Researcher: An arginine on a strand of the target lies against two residues of the nanobody's CDR3 loop. The target is a putative bacteriocin transport accessory protein from Facklamia.

Its sequence is: MNVNDFNEAVQHFNRIDSQEAKQLIEAREGNLVFVGRETCPYCRLFVGKLAEAAVTADLTVNFLHSQDSQDLKGTQAFRDQYELKTVPSLVFSDQNRIATVSDSAMTVEEIIAFARS

The starting nanobody, numbered sequentially along the chain, is: QVQLVESGGGLVQAGDSLRLSCAASGRIFSINYMAWFRQAPGKEREFVAAIDWNDGDTYYADSVRGRFTISKDNAKNTVNLRMNSLKSEDTAIYYCAANIWKILDDRLRPSYFFYWGQGTQVTVSS

The predicted pose of the binder on its target:
């Protein structure tokens, strides 16, 4: 999967900044945040599966670019708070849990299970 | 995929000790927690013990704290449950479970685990 395939996949996602990512996770309303970038080979392997999971399970994916030049400090603060040392990463929060995972080898079924209570 | 295989169950007397093992294979680098759950007849599956695979922190249900010890063997990719001072109420099918995501702020529940073993029977007679 190349950079163009990544960019096509994320066009279906809700692009957010780091402040929006923080608010979405703190709301604990079943929101899913994806952290990644097109220049990461593992993110390119992952994003197609994430997009497929989103269609299959009707998920809203909120996409935080990991290296947006106008949001680098805020994005790093978000990653530090949730210990997202590598990308791709997912963060999910609802009334019961805040959960994270950084595993580009997840299957579509594993992504769906992660994103639902 | 992660595959989990339990072993070590059996019939024992109250007061005895028993050691369960769970061997993990497949995508084991993805595991964040390994845990034991148990299910007695007619009851819901309940949490027994868990270990954080990365830092080794352990967690126990109140009913087993001080009697059971969970540990890991990184060389064999196994998790062990040493059960001391067994009681008849410990009789159950014991399940090994694995979770590939990190849970930051809640009790570990069966619904948070994606991978499960087949279970091993532990029966404690008076």
């Amino acid at each position: 999967m190349n950079v163009n395939d990544f960019n096509e996949a994320v066009q279906h996602f809700n692009r957010i900044d780091s402040q929006e990512a923080k608010q979405l996770i703190e709301a604990r309303e079943g929101n899913l945040v994806f952290v990644g970038r097109e220049t990461c080979p593992y993110c390119r392997l992952f994003v197609g599966k994430l997009a497929e999971a989103a269609v299959t399970a009707d998920l809203t994916v909120n996409f935080l670019h990991s290296q947006d030049s106008q949001d680098l400090k805020g994005t790093q603060a978000f990653r530090d708070q949730y210990e997202l040392k590598t990308v791709p990463s997912l963060v999910f929060s609802d009334q019961n849990r805040i959960a994270t995972v950084s595993d580009s080898a997840m299957t579509v079924e594993e992504i769906i299970a992660f994103a639902r209570s | 995929q992660v595959q989990l295989v339990e072993s070590g169950g059996g019939l024992v007397q109250a007061g005895d000790s028993l050691r369960l093992s769970c061997a993990a294979s497949g995508r084991i680098f993805s595991i964040n927690y390994m845990a034991w759950f148990r299910q007695a007849p007619g009851k819901e599956r309940e949490f027994v013990a868990a270990i954080d695979w990365n830092d080794g922190d352990t967690y126990y249900a109140d009913s087993v704290r001080g009697r059971f010890t969970i540990s890991k063997d990184n060389a064999k990719n196994t998790v062990n449950l040493r059960m001391n001072s067994l009681k008849s109420e410990d009789t159950a099918i014991y399940y090994c479970a694995a979770n590939i995501w990190k849970i930051l702020d809640d009790r570990l529940r069966p619904s948070y685990f994606f991978y499960w073993g087949q279970g091993t029977q532990v029966t404690v007679s008076s």

Modeller: That arginine is the target's R97. All the structures and binding changes here come from computer prediction, with nothing measured at the bench. Each variant is compared with the parent sequence, the best design up to that point.

Researcher: The binder's W101, in CDR3, rests on the target's V101, A113 and F114. Does W101L push affinity up or down?

Modeller: Far down, by prediction, with no reliable pose. Leucine is hydrophobic too, but probably too small to cover this patch between strand and helix.

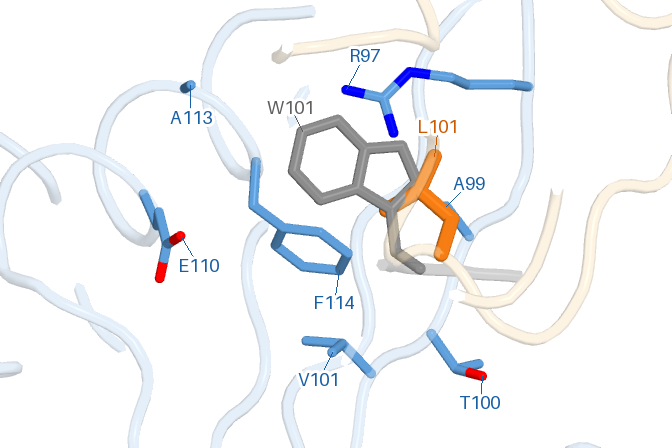
W101L beside the target's V101, A113 and F114, with the old side chain gray, the new one orange and target residues blue. These views use one predicted model apiece and draw its polar contacts as dashes; the text goes by what most predictions agree on, which may be fewer bonds.

Researcher: Also in CDR3, D105 forms a salt bridge with the target's R28 and hydrogen-bonds to its I98 backbone, while the binder's F114 lies against the target's E109, E110 and A113. Does D105P/F114M gain or lose affinity?

Modeller: It is predicted to lose affinity, and its placement is uncertain. A charge, a backbone NH and an aromatic ring all go, so either edit could be responsible.

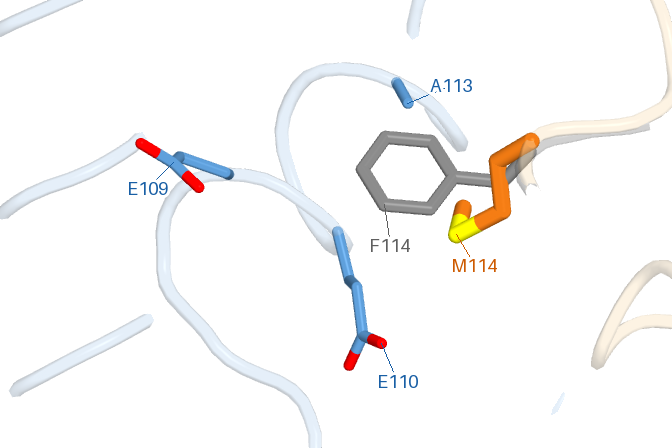
F114M with the target's E109, E110 and A113.

Researcher: In the same loop, Y112 leans on the target's R97, and Y115 hydrogen-bonds to its E110. What does Y112V/Y115R do to binding?

Modeller: It severely impairs predicted binding, leaving no trustworthy pose. Arginine might seem a natural partner for glutamate, but any benefit apparently fails to offset losing both tyrosines.

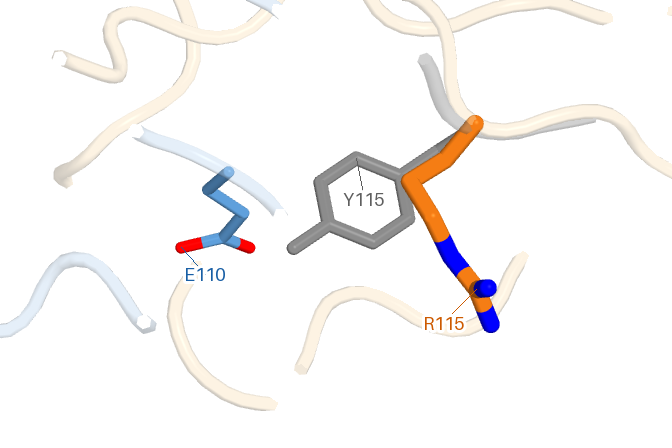
Y115R near the target's E110, with the variant overlaid on the earlier design's pose.

Researcher: Suppose F114N alone replaces the binder's ring against the target's E109, E110 and A113. What happens?

Modeller: Predicted binding weakens, and the pose is uncertain. A small polar amide probably covers too little of that helix.

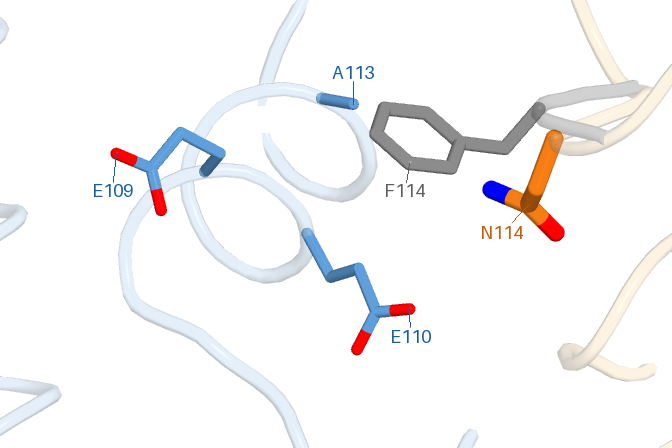
F114N with the target's E109, E110 and A113.

Researcher: Back at the binder's tryptophan on the target's V101, A113 and F114, does W101H move affinity up or down?

Modeller: Sharply down in the prediction, again without a dependable pose. Taken with leucine, this suggests that the patch needs both the breadth and the hydrophobicity of tryptophan.

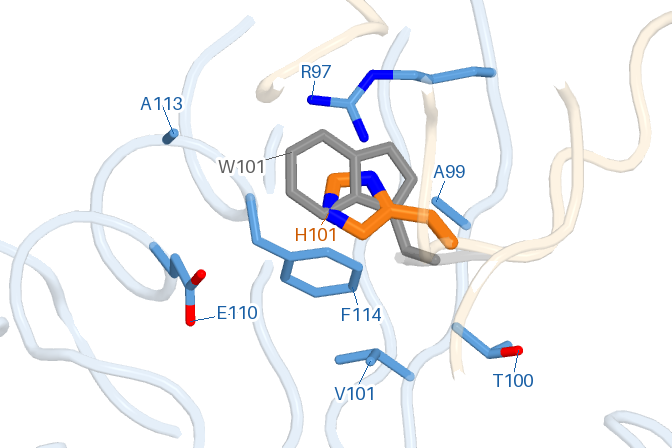
W101H with target residues including V101, A113 and F114.

Researcher: S30, in CDR1, hydrogen-bonds to the target's D103. Does S30Q gain or lose affinity?

Modeller: Neither; predicted affinity is about the same, so the parent sequence stays. Glutamine simply rests on D103. The binder's Q1 gains a hydrogen bond to the target's A105 backbone, while its R27 loses a salt bridge to E110. These changes may cancel.

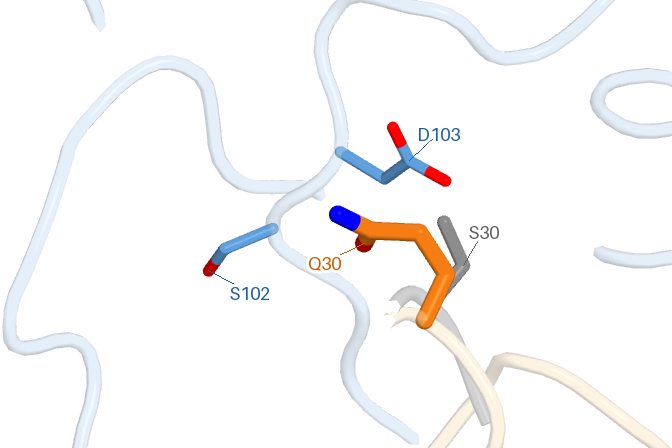
S30Q beside the target's S102 and D103.

Researcher: In CDR3, L104 sits on the target's Y82 and I98 and pairs with the I98 backbone. D105 binds the target's R28 and I98, and R109 grazes its N96. What does L104P/D105N/R109L do?

Modeller: It greatly impairs predicted binding, and no convincing pose emerges. Proline lacks the NH used in strand pairing, and asparagine cannot form a salt bridge. Both are plausible costs, though the three edits cannot be separated.

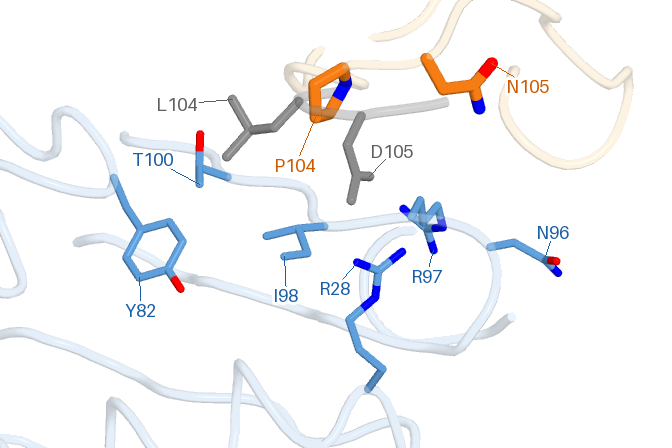
L104P/D105N with target residues including R28, Y82 and I98.

Researcher: Suppose F114Y adds a hydroxyl to the binder's ring on the target's E109, E110 and A113. What happens?

Modeller: Predicted binding improves, making this the parent sequence. Tyrosine keeps E110 and A113 but leaves E109, and the binder's W101 now also reaches the target's M106. The ring probably preserves packing while the hydroxyl suits the polar surroundings, though no new hydrogen bond appears.

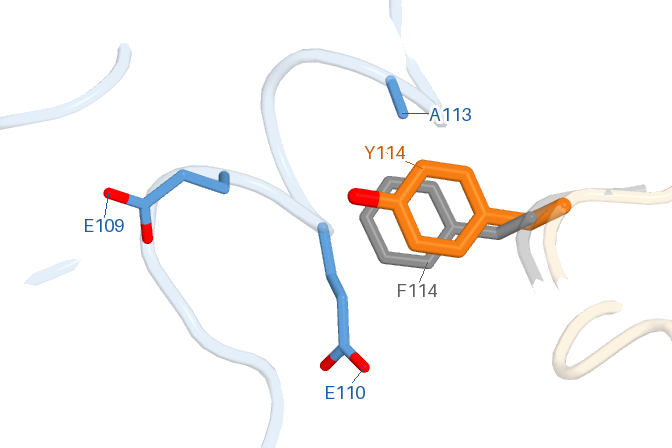
F114Y with the target's E109, E110 and A113.

Researcher: N32 in CDR1 and D57 in CDR2 make no steady target contact, while I103 in CDR3 lies on the target's R97 and A99. Does N32H/D57R/I103L push affinity up or down?

Modeller: Up, by prediction, and all three edits carry forward. H32 and R57 make no steady contact either, and L103 only brushes the target's R97, I98 and A99. The contacts neither explain the gain nor single out an edit.

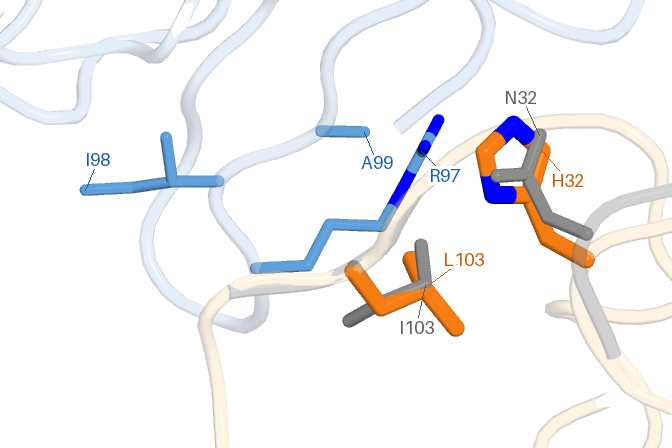
I103L and N32H, with the target's R97, I98 and A99.

Researcher: F29, in CDR1, has no lasting contact with the target. Does F29S gain or lose affinity?

Modeller: It gains predicted affinity and joins the parent sequence. Serine makes no steady contact either, but the binder's R109 gains a hydrogen bond to the target's N96, and D105 loses contact with R97. The effect may be indirect, through how the loops settle.

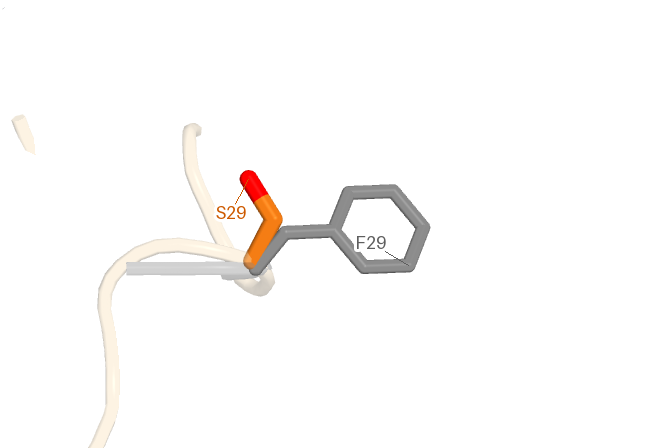
F29S, with no target residue near enough to draw.

Researcher: The binder's Y115 hydrogen-bonds to the target's E110. What does Y115I do?

Modeller: It badly impairs predicted binding. Isoleucine makes no steady contact, although the binder's W101 and L103 now lean on R97. Since the arginine variant also fares poorly, tyrosine's particular shape and hydroxyl probably matter.

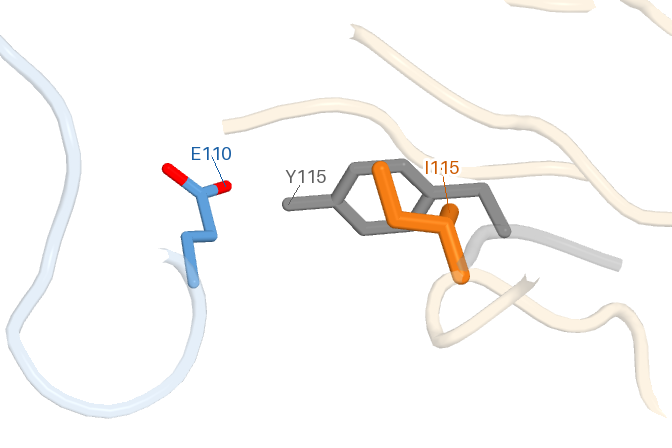
Y115I near the target's E110.

Researcher: The binder's L103 only skims the target's R97, I98 and A99. Suppose L103G is introduced?

Modeller: Predicted binding becomes much weaker. Glycine still grazes I98 and A99, while the binder's R109 loses its bond to N96. Glycine may loosen the stretch that pairs with the target's strand, so a light contact need not mean a dispensable side chain.

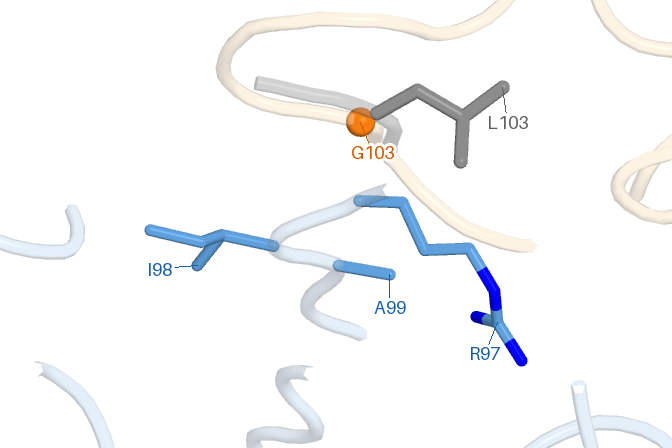
L103G with the target's R97, I98 and A99.

Researcher: N54, in CDR2, has no steady target contact, and the binder's Y114 covers the target's E110 and A113. Does N54R/Y114H send affinity up or down?

Modeller: Down, in the prediction. R54 finds no steady partner, and histidine keeps only A113, while the binder's Q1 meets E110 and L103 meets R97. The smaller ring may cover the helix less well, but N54R could contribute.

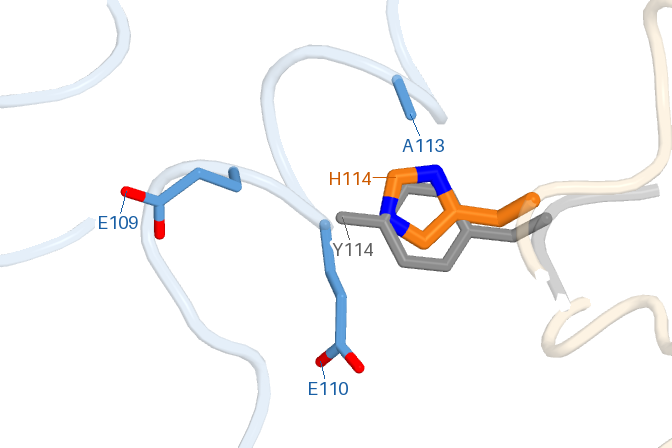
Y114H with the target's E109, E110 and A113.

Researcher: The binder's Y112 lies against the target's R97. Does Y112W gain or lose affinity?

Modeller: It loses predicted affinity, even though tryptophan touches both N96 and R97. Extra bulk may fit this polar spot poorly.

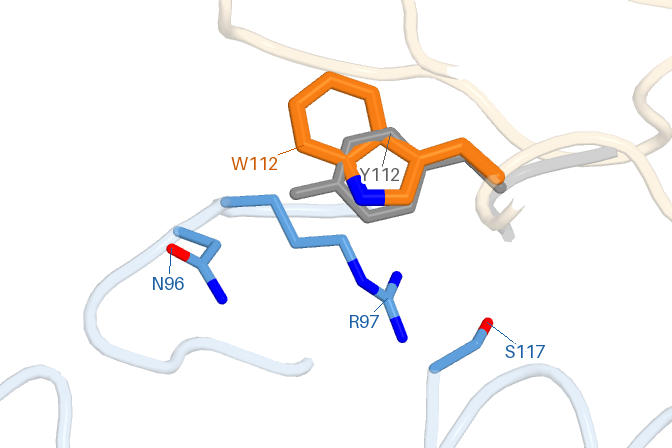
Y112W with the target's N96, R97 and S117.

Researcher: D106, in CDR3, has no steady contact in the parent sequence, and Y112 still rests on the target's R97. What does D106G/Y112D do?

Modeller: It enhances predicted binding, and both edits are kept. D112 forms a salt bridge with R97, and G106 brushes N96 and R97. The binder's L103 settles on R97, and D105 gains packing and backbone pairing with I98, though R109 loses its bond to N96. Charge matching is a plausible reason, but glycine may also help the loop turn.

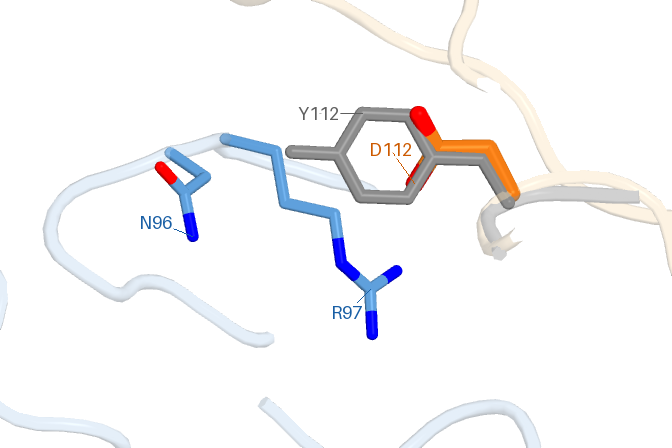
Y112D with the target's N96 and R97.

Researcher: Which design is best overall?

Modeller: That last variant, carrying F29S/N32H/D57R/I103L/D106G/Y112D/F114Y. Its modelled interface is confident, and its predicted binding is far better than at the start.

Its sequence is: QVQLVESGGGLVQAGDSLRLSCAASGRISSIHYMAWFRQAPGKEREFVAAIDWNDGRTYYADSVRGRFTISKDNAKNTVNLRMNSLKSEDTAIYYCAANIWKLLDGRLRPSDFYYWGQGTQVTVSS

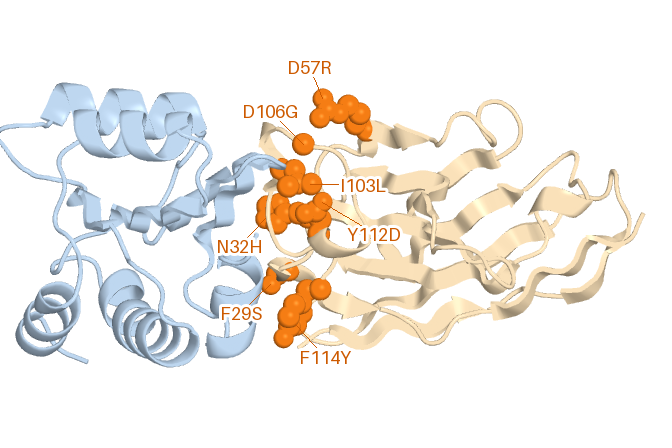
The final complex, with the target pale blue, the binder pale orange and side chains that differ from the start as orange spheres.

Researcher: What does this target want from a binder?

Modeller: The predictions favor a CDR3 that pairs with the target's strand, through the backbones of K102 with T100 and of L104 and D105 with I98. They favor tryptophan at binder position 101 over the target's V101, A113 and F114, and tyrosines at 114 and 115 against its helix around E110. An aliphatic side chain suits binder position 103, and L104 covers the target's Y82 and I98.

Around that core, the binder's R27, K102, D105 and D112 meet opposite charges on the target's D103, E83, R28 and R97, though no single edit establishes the worth of those pairs. Away from the contact surface, serine is favored over phenylalanine at binder position 29.

In the binder, the predictions argue against smaller residues at 101 and 114, glycine at 103, tryptophan at 112 and replacing Y115. Proline at 104 or 105 also looks risky, although it appears only alongside other edits.